Q: A tryptophan sits in a loop of this target, the DNA binding domain-containing protein of a bacterial methylated-DNA-[protein]-cysteine S-methyltransferase. How does a 64-residue minibinder meet it?

Target: MKGTTYGERVVEIARAIPAGRVVTYGDICKAAGGAPMAAQGVSGILGRAYEKGITDIPWHRIVYANGKVWLSEAYAAERLRLYKKEGIALDSKNRIVNFEDIRGF

Starting binder: MLEEFEEFLENFDEDEMDQANQMLPDLYRMAARATSSRERERLRRLIRRFQRAMREILARFRRR

The predicted pose of the binder on its target:
Amino acid sequence: MKGTTYGERVVEIARAIPAGRVVTYGDICKAAGGAPMAAQGVSGILGRAYEKGITDIPWHRIVYANGKVWLSEAYAAERLRLYKKEGIALDSKNRIVNFEDIRGF
Amino acid sequence: MLEEFEEFLENFDEDEMDQANQMLPDLYRMAARATSSRERERLRRLIRRFQRAMREILARFRRR
Repeated sequence: MKGTTYGERVVEIARAIPAGRVVTYGDICKAAGGAPMAAQGVSGILGRAYEKGITDIPWHRIVYANGKVWLSEAYAAERLRLYKKEGIALDSKNRIVNFEDIRGF
Repeated sequence: MLEEFEEFLENFDEDEMDQANQMLPDLYRMAARATSSRERERLRRLIRRFQRAMREILARFRRR
């Protein structure tokens, strides 16, 4: 605990999300020991870590509250392929099917 | 490609914070993959615009 920053904990927690599981940005924040409003900084922390060479962040396993997923033009195919590989399904509104069953670390 | 990000920012408000959080990592990934300094700087400016918009929404929560 002492000697690690919130940002470092966020990165390590995100990297450890198991295949076939998903979490929200708030879930990562809580696990890293952040106050609720600190959840808003999680995406930036992970993005900067990626920019600095941490390339094994499982982005597809991090989703919106209530399991909703946004599919960018650049990364939709990758996200959908990984979901198929891991047995994760989306409904017609881009929400994780059985979200609460597969939510967690 | 960048059009969807620009369009989102034009209409972005507090109800869309979750979507902004999903979009921001994609911008960082794109900036890391950029093959030119010009493209990389365009993406970094867009990242700063996202961060500012998100910060302004958080400031509204603090005022309440």

A: The structures here are models, and every statement about binding is a prediction drawn from them, with nothing measured. The tryptophan is the target's W70, and the binder's E4, F5, Q19, M23 and D26 gather around it. The binder's second helix supplies most of the interface, running from the target's Y64 past Y25, S43 and W59 to Y50 and Y75. The first and third helices add contacts at the edges.

Q: What does the substitution M17H do to the binder?

A: The variant is predicted to bind worse than the starting design. M17, on the second helix, only grazes the target's Q40. With histidine there, the model finds no reliable placement for the binder. So light a contact does little to explain the loss.

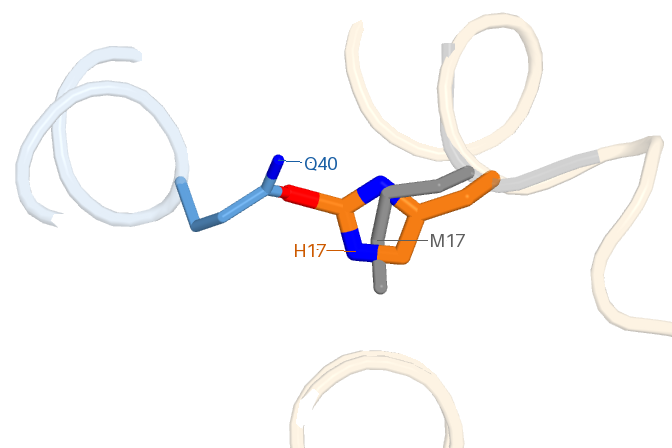
M17H beside the target's Q40, with the old side chain in gray, the new one in orange and target residues in blue. In every panel, a dashed line is a polar contact in that particular model; the text counts only contacts that most of the models share.

Q: What about Y28V, further along that helix?

A: Predicted binding is far weaker. The binder's Y28 lies against the target's G47, R48 and E51, and with valine the docking becomes uncertain. Glycine leaves room on a helix surface for a broad ring, and a short, branched valine probably cannot cover that patch.

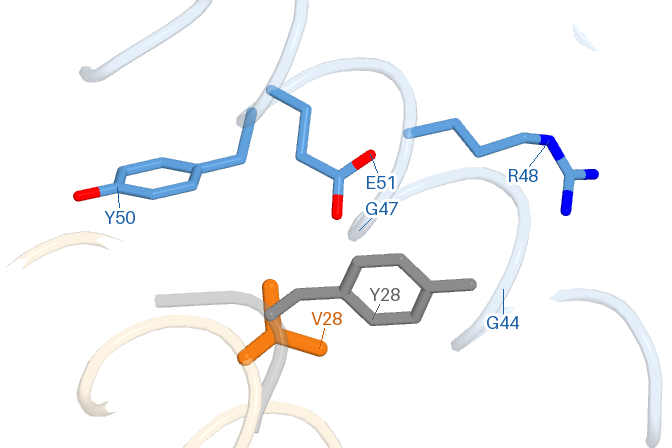
Y28V with the target's G44, G47, R48, Y50 and E51.

Q: How does D18I fare?

A: It ranks lower. The binder's D18, early in the second helix, rests against the target's Y64, while the isoleucine variant has no dependable pose. This spot may prefer a small polar side chain to a branched, greasy one.

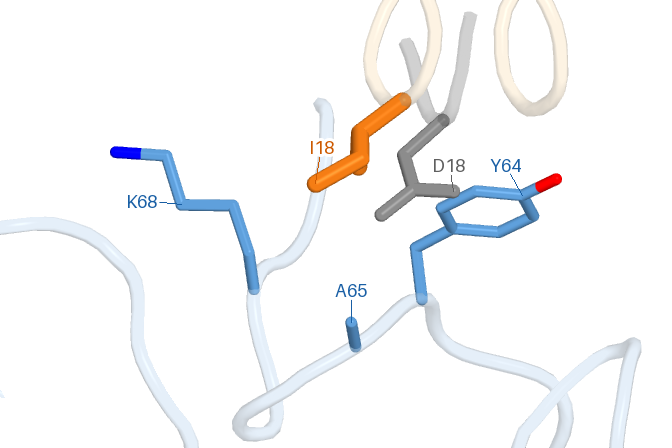
D18I near the target's Y64, A65 and K68.

Q: And A32M?

A: Predicted binding is about the same, so the substitution is not kept. The binder's A32, late in the second helix, touches the target's Y50. Methionine retains that contact and also reaches the target's E51, but the added surface brings no clear benefit.

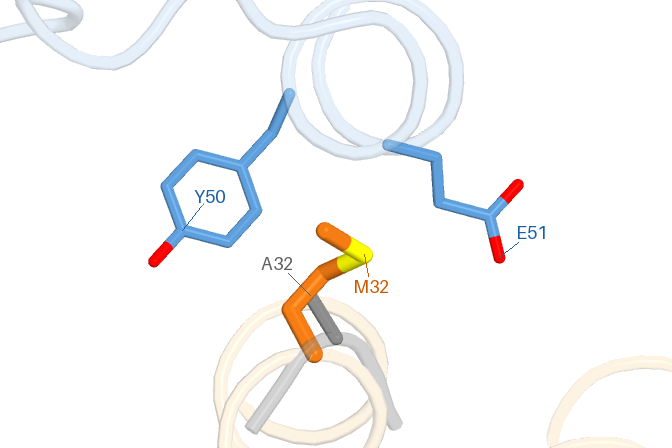
A32M alongside the target's Y50 and E51.

Q: What happens with F61K, in the third helix?

A: The ranking hardly moves, and the starting design stays in place. Neither side chain holds a steady contact with the target. Elsewhere, the binder's Q19 leaves the target's Y64, its D26 leaves W70, and its N21 loses a hydrogen bond to Q40, all at no evident cost.

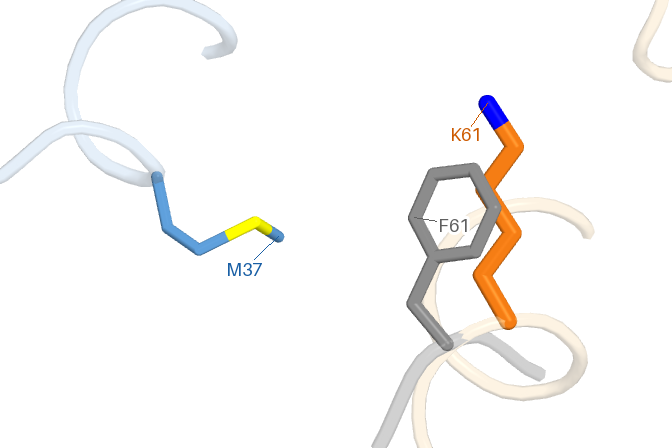
F61K with the target's M37.

Q: What does N21Q do?

A: By the model, it is about as likely to bind, and it is not carried forward. The binder's N21, in the second helix, touches the target's Y25 and S43 and hydrogen bonds to Q40 and S43. The longer glutamine stays against Y25, rests on Q40 and bonds to the backbone of A39 and Q40. Both residues bond to Y25 through their own backbone. It looks like an even exchange of polar contacts.

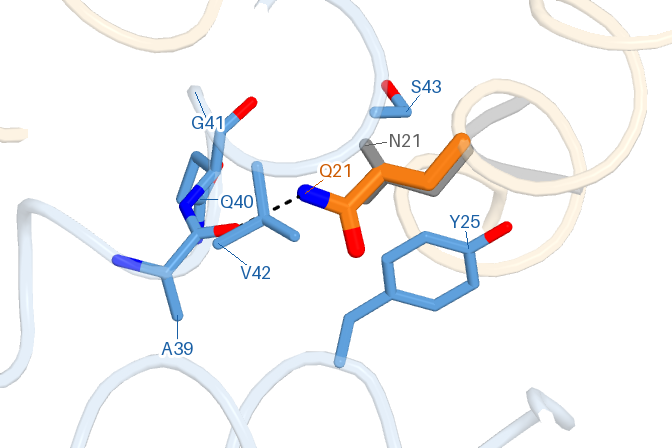
N21Q among the target's Y25, A39, Q40, G41, V42 and S43.

Q: How about P25D?

A: This variant is predicted to bind better and becomes the best design so far. The binder's P25, in the middle of the second helix, sits against the target's S43 and W59. Aspartate keeps the W59 contact, touches the target's Y25 and hydrogen bonds to both Y25 and S43. A carboxylate suits those hydroxyl-bearing residues, which probably explains the gain, though removing a proline may also ease the helix.

Nearby, the binder's D18 gains a bond to the backbone of the target's A65, and the backbone of its N21 switches from Y25 to S43. The binder's Y28 loses touch with the target's R48.

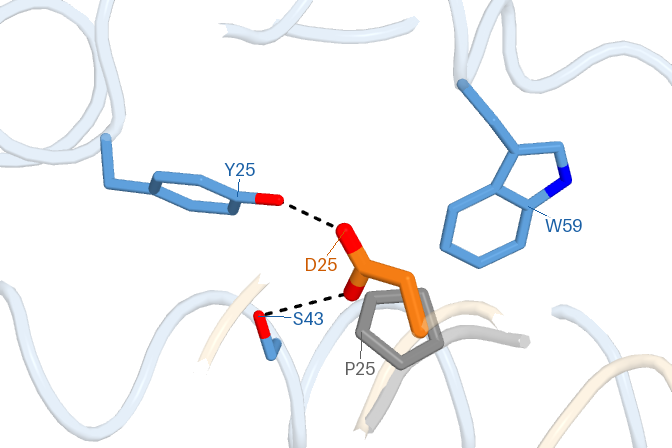
P25D with the target's Y25, S43 and W59.

Q: With that aspartate in place, what does N21M do?

A: It ranks higher, and the best design so far now carries P25D and N21M. In this background, the binder's N21 touches the target's Y25 and bonds to S43 only through its own backbone. Methionine preserves both interactions and adds contact with Q40. Glutamine also reached Q40, in the earlier background, without a gain, so length alone may not be enough. A flexible nonpolar chain plausibly suits this surface now that the binder's D25 bonds to Y25 and S43.

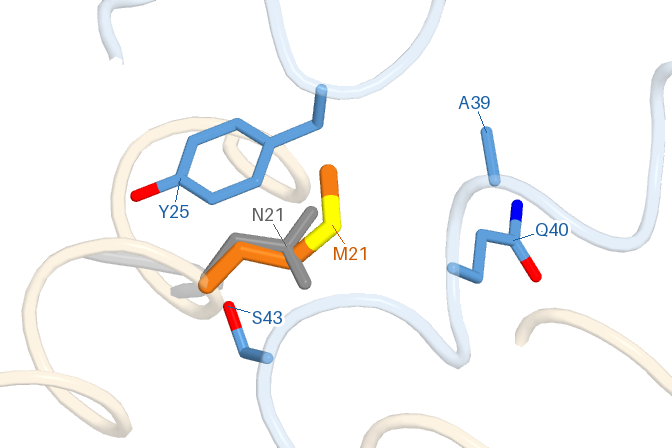
N21M beside the target's Y25, A39, Q40 and S43.

Q: What is the effect of D25G?

A: The variant is far less likely to bind, by the model, and no trustworthy pose emerges. Glycine has no side chain to bond with the target's Y25 and S43 or to lean on W59, and it tends to loosen a helix. Since glycine also removes the original proline, the result suggests that aspartate contributes something of its own.

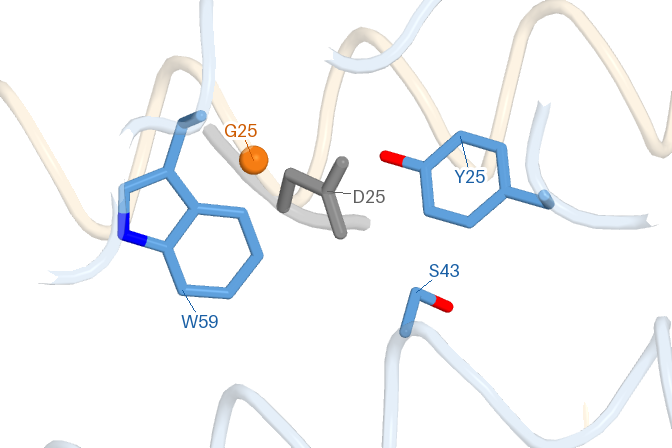
D25G with the target's Y25, S43 and W59.

Q: And R44Q, on the binder's third helix?

A: Predicted binding is essentially unchanged, so arginine stays. In the best design so far, the binder's R44 only brushes the target's E51. Glutamine hydrogen bonds to that glutamate, and the binder's M21 picks up contact with the target's S43. A neutral polar partner seems to serve about as well as a charged one.

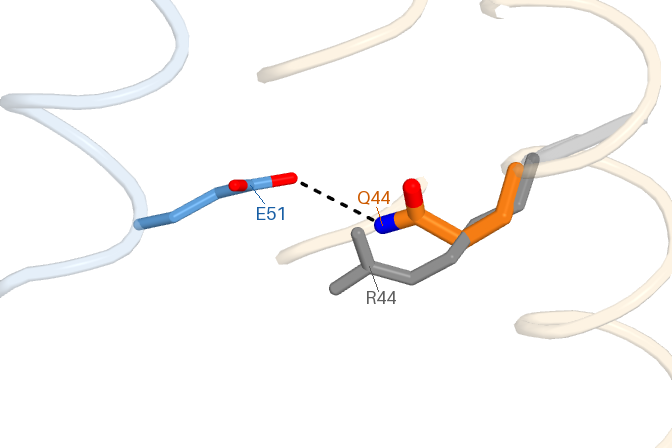
R44Q facing the target's E51.

Q: What comes of Q22F?

A: It is predicted to destabilize the complex. The binder's Q22, in the second helix, lies against the target's Y64 and hydrogen bonds to the backbone of W70. Phenylalanine touches V63, Y64, V69 and W70 but cannot make that bond. The binder's E4 and D18 also lose their bonds to the target's backbone, and its Q19 leaves Y64, although Y28 regains R48. The wider nonpolar contact apparently fails to repay the lost hydrogen bonds.

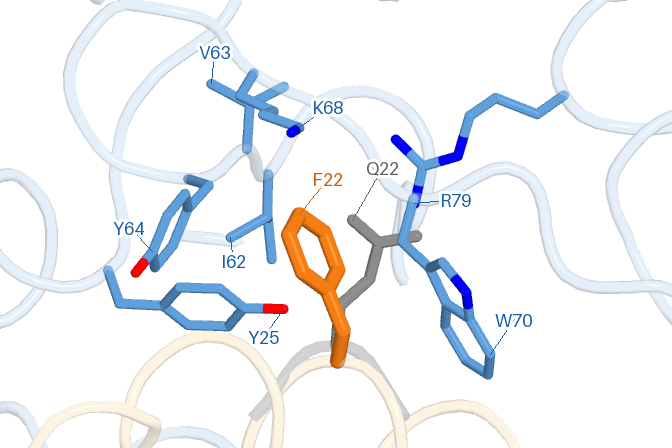
Q22F among the target's Y25, I62, V63, Y64, K68, W70 and R79.

Q: How does the binder's Q51E fare?

A: Predicted binding is stronger, and Q51E joins P25D and N21M in the best design so far. The binder's Q51, on the third helix, makes only glancing contact with the target's G44 and R48. Glutamate has nearly the same shape but carries a negative charge, and it forms a salt bridge with R48. The binder's Y28 also settles against R48 again. The charge pairing is the likely source of the gain, perhaps helped by holding the arginine beside the ring.

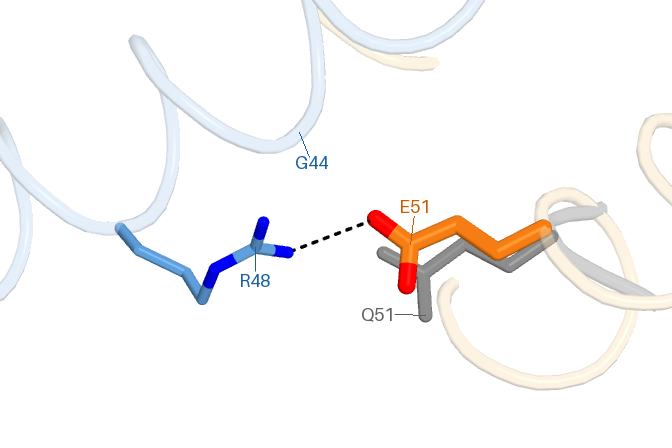
The binder's Q51E with the target's G44 and R48.

Q: What does D18E do?

A: This variant is predicted to bind worse. The binder's D18 touches the target's Y64 and bonds to the backbone of A65. Glutamate keeps both interactions and adds contact with A65, so the contacts do not explain the drop. Taken with the isoleucine result, it suggests that aspartate's short length matters along with its polarity.

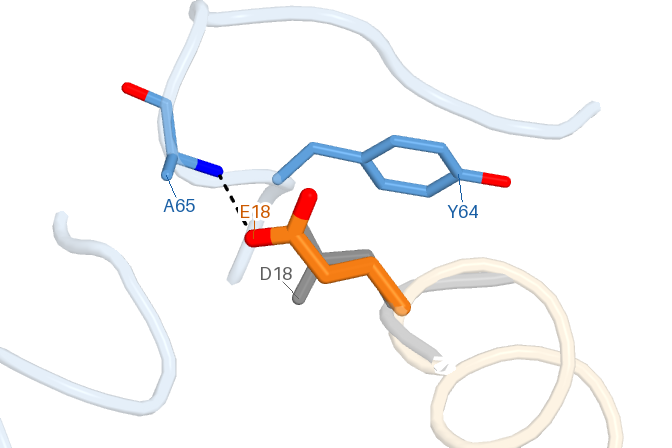
D18E next to the target's Y64 and A65.

Q: What about L24P?

A: It ranks far lower. The binder's L24, in the middle of the second helix, rests against the target's S43. With proline the binder shifts, and position 24 meets W70 instead. The binder's D18 and Q19 come away from the target's Y64, D18 loses its bond to A65, and F5 and F8 move onto Y64 while M1 reaches W70. Proline cannot donate a backbone hydrogen bond, so it may distort the helix that carries most of the interface.

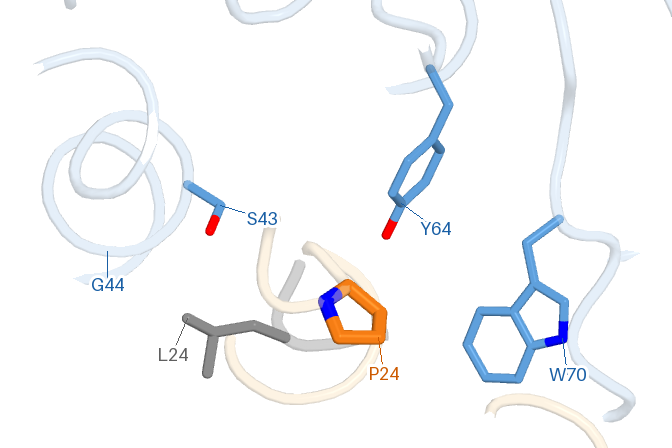
L24P with the target's S43, G44, Y64 and W70.

Q: How does R44F compare?

A: The model makes it less likely to bind. In the best design so far, the binder's R44 now forms a salt bridge with the target's E51, whereas phenylalanine merely lies against it. The binder's Q22 also loses its hold on the target's I62 and Y64, and its Y28 leaves G44. Since glutamine was tolerated, the cost probably comes from facing a carboxylate with a ring that offers it no hydrogen bond.

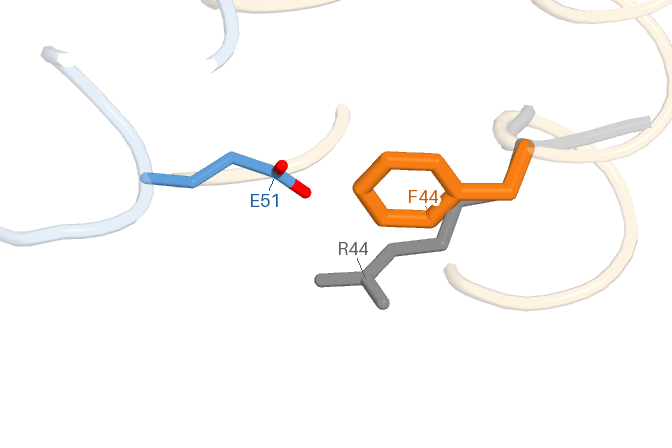
R44F facing the target's E51.

Q: And A32G?

A: It ranks about level, and alanine is retained. Without the methyl group, the binder's position 32 scarcely reaches the target's Y50, and its R29 loses contact with Y50 too. Neither a larger nor a smaller residue matters much here, which suggests a tolerant edge of the interface.

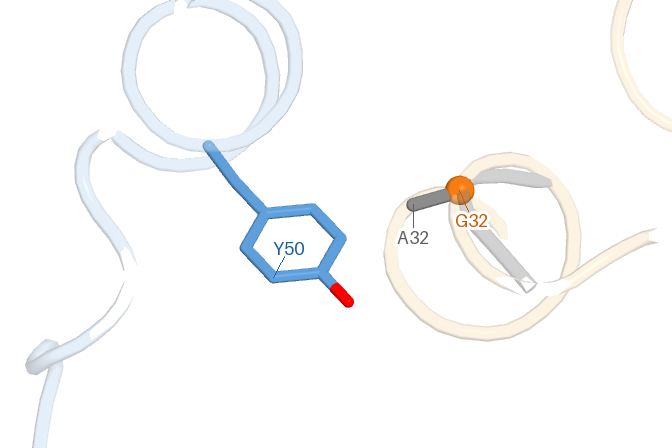
A32G beside the target's Y50.

Q: What happens with F12L?

A: The variant is predicted to bind about as well, and it is not adopted. The binder's position 12 lies in the loop after the first helix, where neither residue makes lasting contact with the target. The binder's Q22 loses its bond to the backbone of the target's I62, with no apparent penalty.

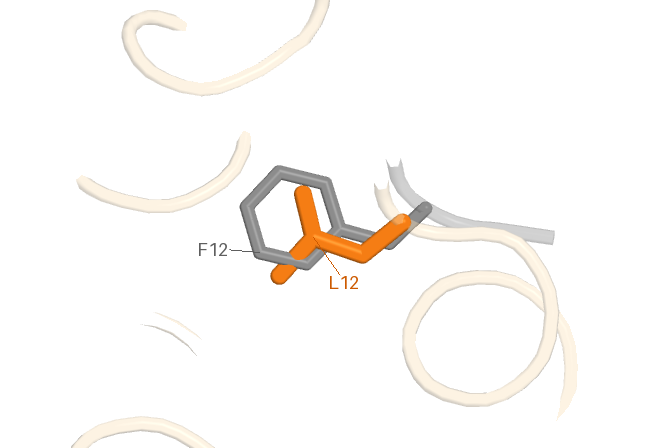
F12L, with no target residue close enough to be drawn.

Q: What does Q22L do?

A: Predicted binding is much weaker. In the best design so far, the binder's Q22 bonds to the backbone of the target's I62 and W70 and touches Y64. Leucine touches Y25, Y64 and W70 but makes neither bond. The binder's Q19 leaves Y64, and its R29 comes close to the target's R79, a like charge. Its M21 gains contact with S43 and its E4 moves away from the like-charged E73, evidently without making up the loss. As with phenylalanine, a nonpolar side chain probably leaves the target's backbone without a hydrogen bonding partner.

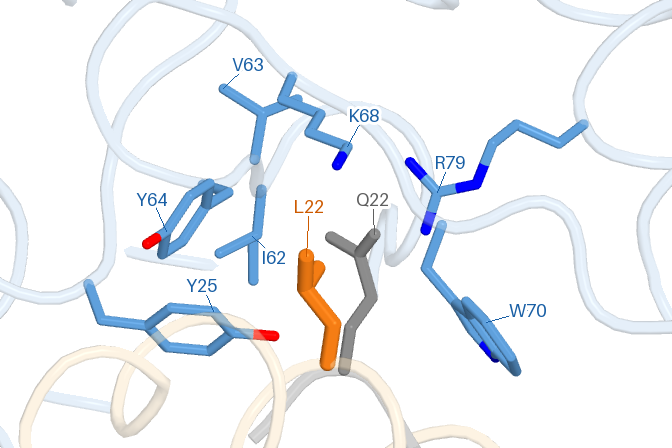
Q22L among the target's Y25, I62, V63, Y64, K68, W70 and R79.

Q: Which design comes out best overall?

A: The one carrying N21M, P25D and Q51E. It is predicted to bind far better than the starting design, and its interface is modelled with confidence.

Final binder: MLEEFEEFLENFDEDEMDQAMQMLDDLYRMAARATSSRERERLRRLIRRFERAMREILARFRRR

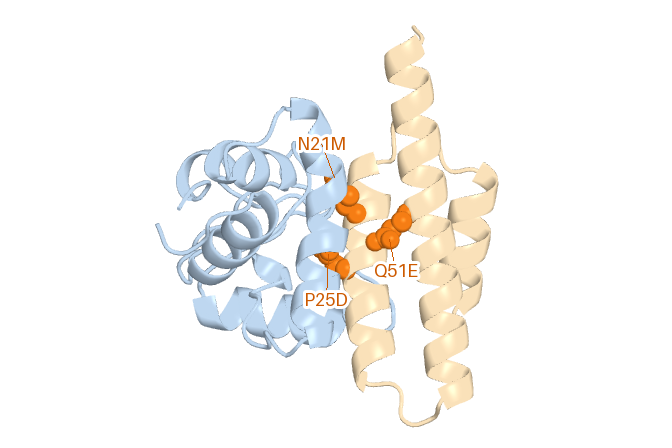
The whole final complex, with the target in pale blue, the binder in pale orange and the side chains that differ from the start as orange spheres.

Q: What does this target want from a binder?

A: The predictions favor a helix that places polar groups precisely among the target's aromatic residues. On the binder, that means aspartate at 25 for the target's Y25 and S43, glutamine at 22 for the backbone around W70, and a short aspartate at 18 beside Y64 and A65. They also favor methionine at 21 against Y25 and Q40, and a broad tyrosine at 28 over G44, G47 and R48. From the third helix, the binder's glutamate at 51 pairs with the target's R48, while arginine or glutamine at 44 suits the target's E51.

The binder's Q19 and M23 cover the target's W70, and its D26, R29, M30 and R33 surround Y75, with R29 also pairing with E78. No variant tests these positions, so their importance is uncertain. Binder positions 12, 32 and 61 tolerate the substitutions tried.

The predictions disfavor nonpolar replacements at binder position 22, even ones that touch more of the target, as well as proline at 24, glycine at 25 and valine at 28. Histidine at 17, isoleucine or glutamate at 18, and phenylalanine at 44 are also expected to weaken binding.